Side-chain substitutions in a minibinder against arsenate reductase

The binder covers a largely helical surface of arsenate reductase (glutaredoxin) from the FCB group, where hydrophobic side chains lie among acidic ones. Nothing described here has been made or assayed, and all structures and binding effects are computed.

Target sequence: MIKIYHNSRCGKSRECLAFLEDSGKEFEVIKYLENVPTLNELKSIIEKLNIKPIELVRQKEKIWIENFKNKTMSEDEIIQAMISSPILIERPIIVNGNKAVIARPLENALTIL

Starting binder, 63 residues: GLLEVIKLTKKEVKEPRKLFRKIAKKYKGYPIIKAYDDHAYANINGTIYFVTVRDKKLFIYVN

Predicted structure:
């Protein structure tokens, strides 16, 4: 089952959702600002993305700059920051089985469909 | 996957939607479902054709 971690206020996320709709693939929408991933869920996503946790963080967000930027943080602390402030999570994320991408740009989605 | 990479002229980079229409005609006139300033895609009998422009090149994907 394909999952999209979606924020409807994000243009890139809306484009990705429309692409999945137009693709004819079956998928589930997770509005991660309303249904925040569990710690284990976000760790799983990061592992599938094959990135460091900091690469998933929207580092230009005011919350990040004011509270976390310039601190030495473990990977677990970075992940917890995203759970506590889910606006920090980069979007959209597409998960398909053992693979995931950040669909920025949208063509990244083609690698896991 | 990635089918083709084509180097573009400055005119083609400035008018991506005209470029996408030309490509659609070349591939049996498939209907473009959505077109944006830097990418477009179609779904033809379950096969996704995706085109994107970056770095003055056209990338054509078939999935």
């Amino acid at each position: 089952m394909i999952k999209i971690y979606h924020n409807s206020r994000c243009g890139k996320s809306r484009e990705c959702l429309a692409f999945l709709e137009d693709s004819g693939k079956e998928f589930e929408v997770i509005k991660y600002l309303e249904n925040v991933p569990t710690l284990n869920e976000l760790k799983s996503i990061i592992e599938k993305l094959n990135i460091k946790p900091i690469e998933l963080v929207r580092q230009k967000e005011k919350i990040w700059i004011e509270n976390f930027k310039n601190k030495t943080m473990s990977e677990d602390e970075i992940i917890q920051a995203m759970i506590s402030s889910p606006i920090l999570i980069e979007r959209p994320i597409i998960v398909n089985g053992n693979k995931a991408v950040i669909a920025r740009p949208l063509e990244n989605a083609l690698t896991i469909l | 996957g990635l089918l083709e990479v084509i180097k573009l002229t400055k005119k083609e980079v400035k008018e991506p939607r005209k470029l996408f229409r030309k490509i659609a005609k070349k591939y049996k006139g498939y209907p473009i479902i959505k077109a944006y300033d830097d990418h477009a895609y179609a779904n033809i009998n379950g096969t996704i054709y995706f085109v994107t422009v970056r770095d003055k090149k056209l990338f054509i994907y078939v999935n």

The starting design, which is the initial lead, lays its strands across target Phe19, Leu106 and Leu110. Binder Lys34 and Arg54 form salt bridges with target Asp22 and Glu107, respectively. Each variant is built on the current lead and compared with it. Residues belong to the binder unless assigned to the target.

Variant 1 combines Tyr36Glu, His39Val and Thr52Tyr. Tyr36 packs on target Glu15, His39 grazes target Glu15 and Leu106, and Thr52 rests on target Glu107. Predicted binding is greatly reduced, and no reliable pose emerges. A new carboxylate near target Glu15 may be repelled, but the substitutions cannot be separated.

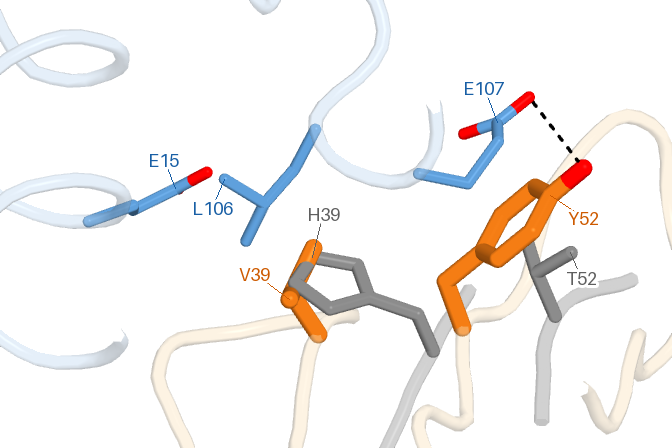
Thr52Tyr and His39Val near target Glu15, Leu106 and Glu107, with old side chains gray, new ones orange and target residues blue. Throughout, dashed lines are the polar contacts of just the one model drawn; the description keeps to bonds found in a majority of the models.

Variant 2 carries Ile33Arg, Asn43His and Phe50Asn. Ile33 touches target Asp22, Asn43 hydrogen-bonds to the backbone of target Asp22 and Ser23, and Phe50 lies against target Phe19, Leu106, Glu107 and Leu110. The result is a large predicted loss, with no dependable placement. A small amide is plausibly a poor replacement for a ring on this hydrophobic patch.

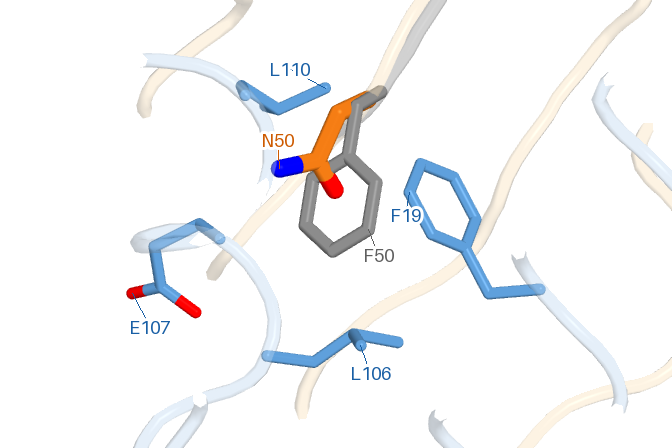
Phe50Asn, laid onto the earlier design's pose, with target Phe19, Leu106, Glu107 and Leu110.

In variant 3, Asn43Thr, Phe50Trp and Thr52Arg alter the backbone-binding amide, the central ring and the threonine beside target Glu107. The set is expected to reduce affinity sharply, and the complex is uncertain. Threonine may be too short to reach the backbone, or tryptophan too bulky for the patch.

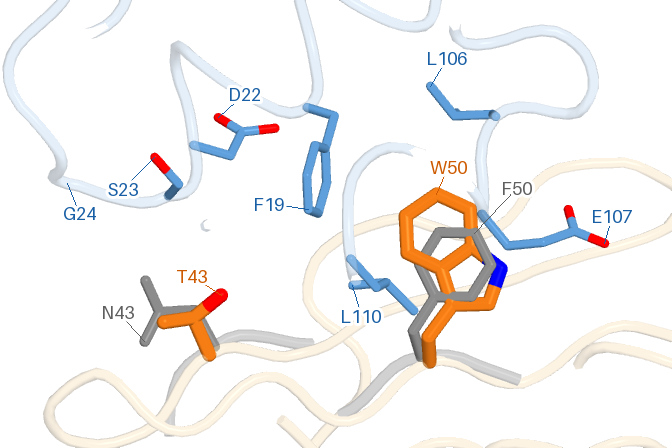
Phe50Trp and Asn43Thr with target Phe19, Asp22, Ser23, Leu106, Glu107 and Leu110.

Variant 4 introduces Tyr36Arg, Asn43His and Thr52His at the contacts with target Glu15, the Asp22–Ser23 backbone and Glu107, respectively. It is inferior by the score and has no trustworthy pose. Histidine may not reproduce the hydrogen bonds of Asn43, although the cause remains open.

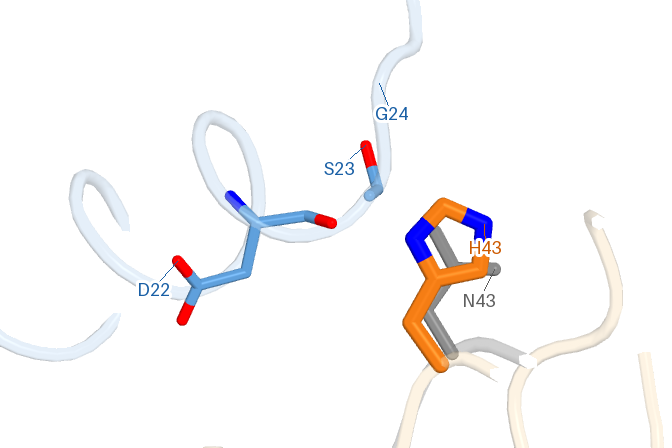
Asn43His beside target Asp22, Ser23 and Gly24.

Variant 5 brings together Ile33Phe, His39Tyr and Thr52Asp. The old residues touch target Asp22, Glu15 and Leu106, and Glu107, respectively, His39 only faintly. Predicted binding is greatly improved, and this becomes the current lead. Tyr39 hydrogen-bonds to target Glu15 and packs on both it and Leu106, whereas Phe33 has no steady contact and Asp52 sits near the like charge of target Glu107. Leu3 and Phe59 now reach target Leu110, and Asp38 pairs with target Lys12. Tyr36 leaves target Glu15, and Arg54 and Tyr61 lose their contacts with target Glu107. Tyrosine's ring and hydroxyl seem suited to this mixed site, but no substitution is isolated.

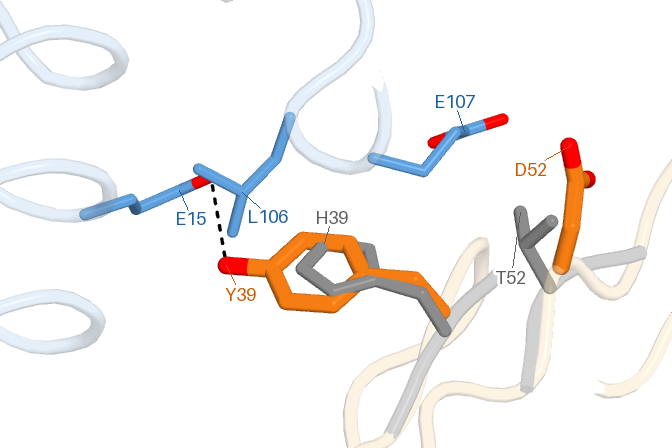
His39Tyr and Thr52Asp with target Glu15, Leu106 and Glu107.

Variant 6, Asp55Lys, reverses a loop charge that lies close to the acidic target Glu107. This is predicted to diminish binding. Lys55 does form a salt bridge with that glutamate, so the contacts do not explain the loss.

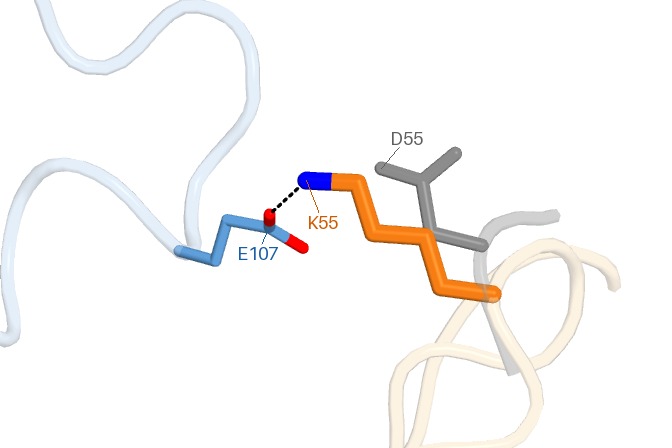
Asp55Lys beside target Glu107.

Variant 7, Tyr41Trp, enlarges a strand residue that packs on target Phe19 and Asp22 and hydrogen-bonds to the latter. A large predicted loss follows. Trp41 keeps those interactions and also reaches target Ala18 and Leu106, while Lys34 and Tyr36 pick up packing. However, Leu3 leaves target Leu110, and Asn43 loses its bond to the backbone of target Ser23. The larger ring may shift the binder out of its fit.

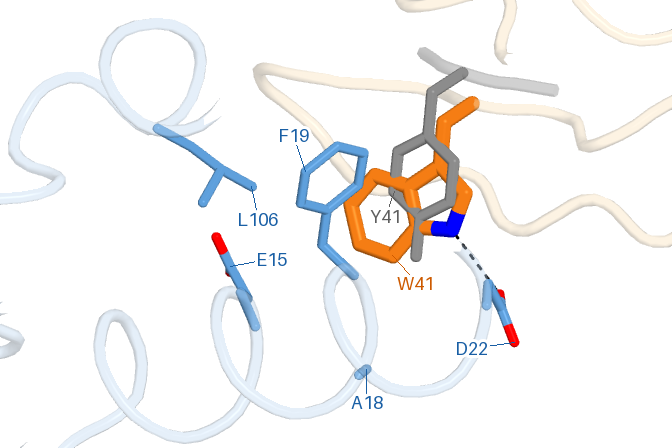
Tyr41Trp among target Glu15, Ala18, Phe19, Asp22 and Leu106.

Variant 8 makes Leu3Phe, Asn43Phe and Phe50Val, changing the leucine on target Leu110, the backbone-binding amide and the central ring. These are expected to reduce affinity. Phe3 still meets target Leu110, and Phe43 packs on target Phe19, Asp22 and Ser23 but cannot supply the amide's hydrogen bonds. Val50 no longer reaches target Phe19 or Leu106. The new packing apparently fails to compensate.

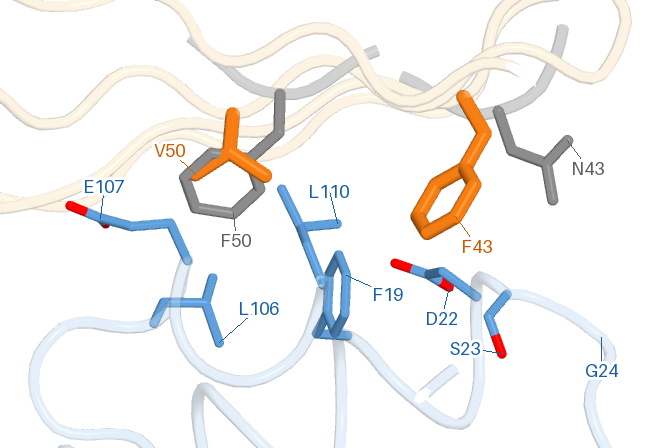
Phe50Val and Asn43Phe with target Phe19, Asp22, Ser23, Leu106, Glu107 and Leu110.

Variant 9, Glu4Met, concerns a first-strand residue with no steady target contact. It is superior by the score and becomes the current lead. Met4 also stays off the target, and the salt bridge from Asp38 to target Lys12 disappears. The contacts offer no explanation, though removing a negative charge might help against an acidic surface.

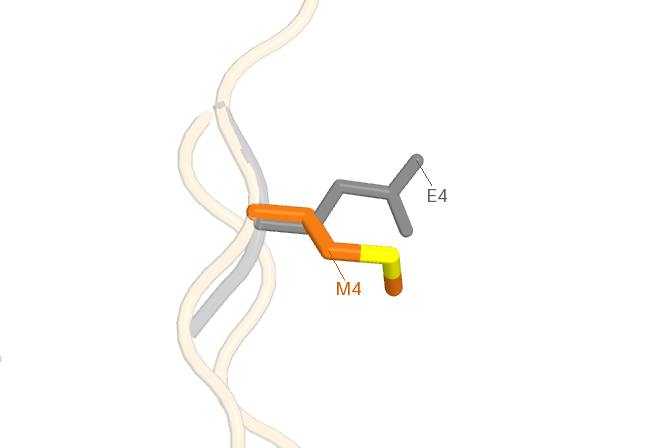
Glu4Met, with no target residue close enough to be drawn.

Variant 10 applies Leu3Phe alone, where the leucine now packs on target Leu110 and Thr111. Predicted binding is greatly reduced. Phe3 retains only the contact with target Leu110, suggesting that a rigid ring fits here less well than a branched aliphatic chain.

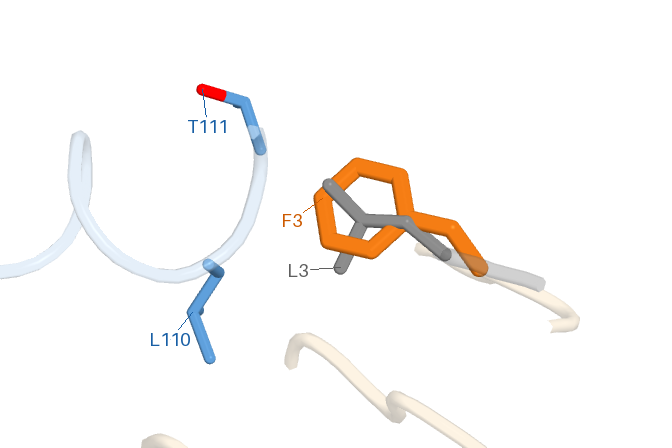
Leu3Phe against target Leu110 and Thr111.

Variant 11 comprises Tyr41Phe, Phe50Val and Phe59Arg. Tyr41 donates a hydrogen bond to target Asp22, Phe50 covers the hydrophobic patch, and Phe59 packs on target Glu107 and Leu110. The combination is predicted to diminish binding severely and yields no credible pose. Losing a hydroxyl and both phenylalanine rings at once probably strips away too much of the interface.

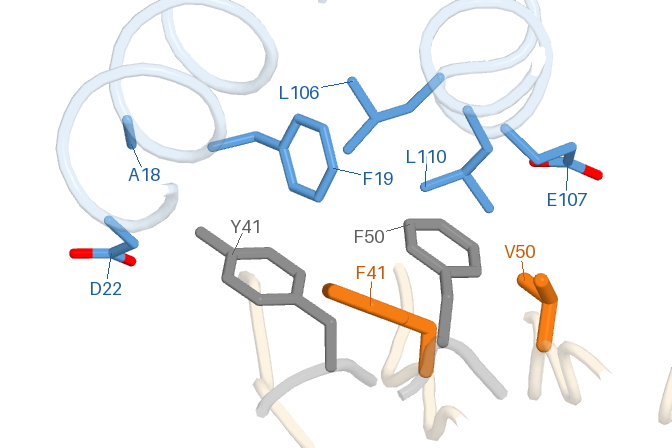
Tyr41Phe and Phe50Val with target Ala18, Phe19, Asp22, Leu106, Glu107 and Leu110.

Variant 12 contains Pro16Leu, Ile32Gly and Asp55Lys. Ile32 packs on target Asp22, while neither Pro16 nor Asp55 has a steady contact in the current lead. The set is expected to enhance affinity and is carried forward as the current lead. Gly32 hydrogen-bonds to target Asp22 through its backbone, Leu16 stays off the target, and Lys55 only brushes target Pro105 and Glu107. Ile48 gains packing on target Leu110, Asp52 gains packing on target Glu107, and Tyr61 bonds to target Lys25. Glycine may let the loop approach more closely, but the credit cannot be assigned, and Asp55Lys alone gave a predicted loss in an earlier lead.

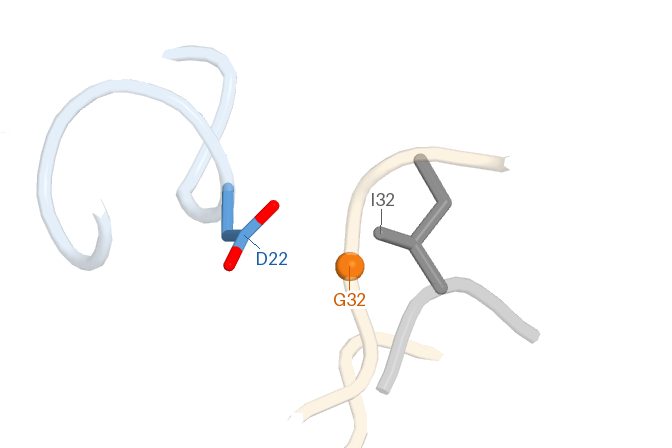
Ile32Gly beside target Asp22.

In variant 13, Leu3Ala, Gly32Phe and Tyr39Gln replace the residues on target Leu110 and Thr111, Asp22, and Glu15 and Leu106, respectively. The design is far inferior by the score, and its placement is unresolved. Alanine and glutamine offer less nonpolar surface, and phenylalanine may crowd the loop.

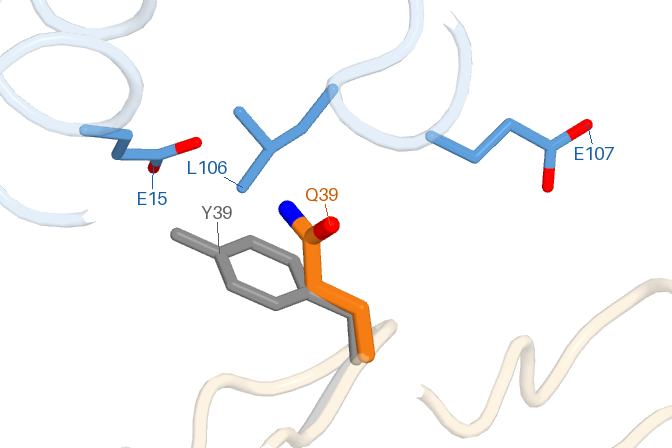
Tyr39Gln near target Glu15, Leu106 and Glu107.

Variant 14 joins Gly32Asp, Asn43Glu and Asp52Glu. Gly32 bonds to target Asp22, Asn43 to the adjoining target backbone, and Asp52 packs on target Glu107. The predicted loss is large, with no reliable complex. Added carboxylates around target Asp22 are probably repelled, and glutamate cannot donate hydrogen bonds as asparagine does.

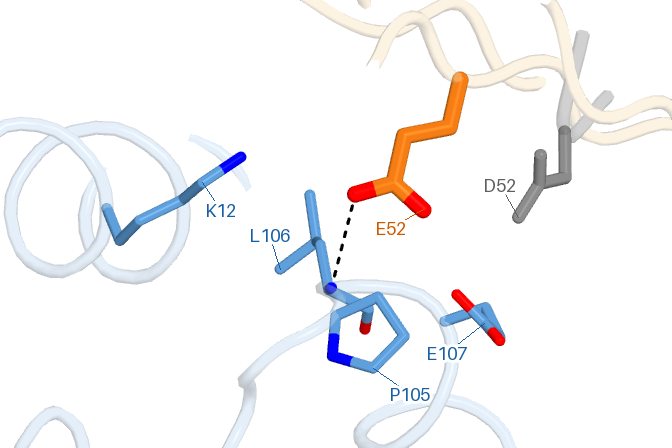
Asp52Glu with target Lys12, Pro105, Leu106 and Glu107.

Variant 15 carries Phe33Val, Lys34Tyr and Ala42Val. Phe33 grazes target Asp22, Lys34 forms a salt bridge with it, and Ala42 has no steady contact. Predicted binding falls steeply. Val33 still skims target Asp22, while Tyr34 and Val42 make no lasting contact. The missing salt bridge is the most visible explanation, although the valines could also disturb the fold.

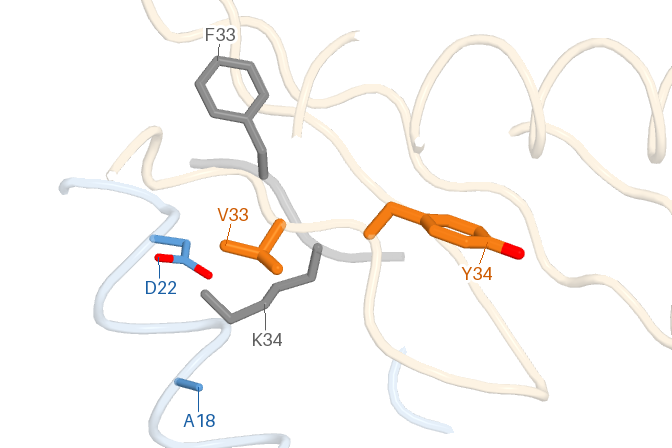
Lys34Tyr and Phe33Val near target Ala18 and Asp22.

Variant 16, Pro31Lys, changes a loop residue in marginal contact with target Asp22. Predicted binding is essentially unchanged, and the current lead stands. Lys31 merely brushes target Glu21 and Asp22, and Tyr61 loses a bond to the backbone of target Leu113. The new charge seems too peripheral to matter.

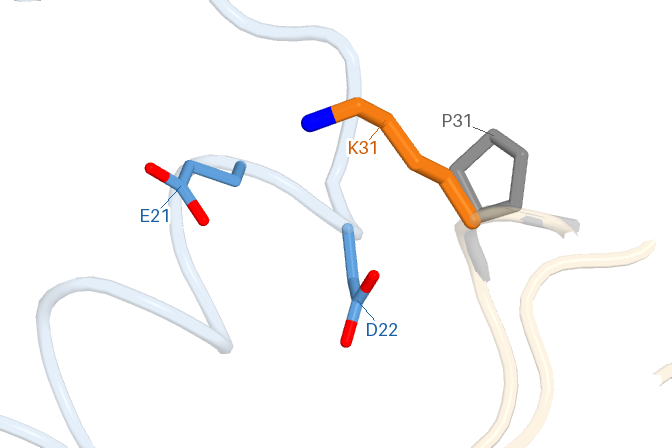
Pro31Lys near target Glu21 and Asp22.

The best design overall is variant 12, which carries Glu4Met, Pro16Leu, Ile32Gly, Ile33Phe, His39Tyr, Thr52Asp and Asp55Lys. It is far superior to the start by the score, and its interface is modelled with confidence.

Final sequence: GLLMVIKLTKKEVKELRKLFRKIAKKYKGYPGFKAYDDYAYANINGTIYFVDVRKKKLFIYVN

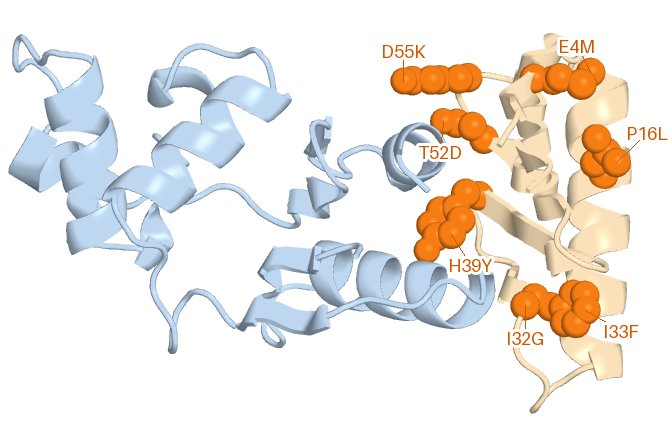
The final complex, with the target pale blue, the binder pale orange and side chains that differ from the start as orange spheres.

The predictions favor a hydrophobic center, with Phe50, Ile48, Phe59 and Leu3 covering the patch formed by target Phe19, Leu106 and Leu110. Around it they favor hydrogen-bond donors: Tyr39 for target Glu15, Tyr41, Lys34 and the Gly32 backbone for target Asp22, and Asn43 for the target backbone at Asp22 and Ser23. Tyr61 and Asn63 bond to target Lys25 at the edge.

Single substitutions argue against larger rings at binder positions 3 and 41, and show that a salt bridge to target Glu107 need not improve predicted binding. Grouped substitutions argue, less directly, against replacing Phe50, Asn43 or Lys34 and against adding acids near target Asp22.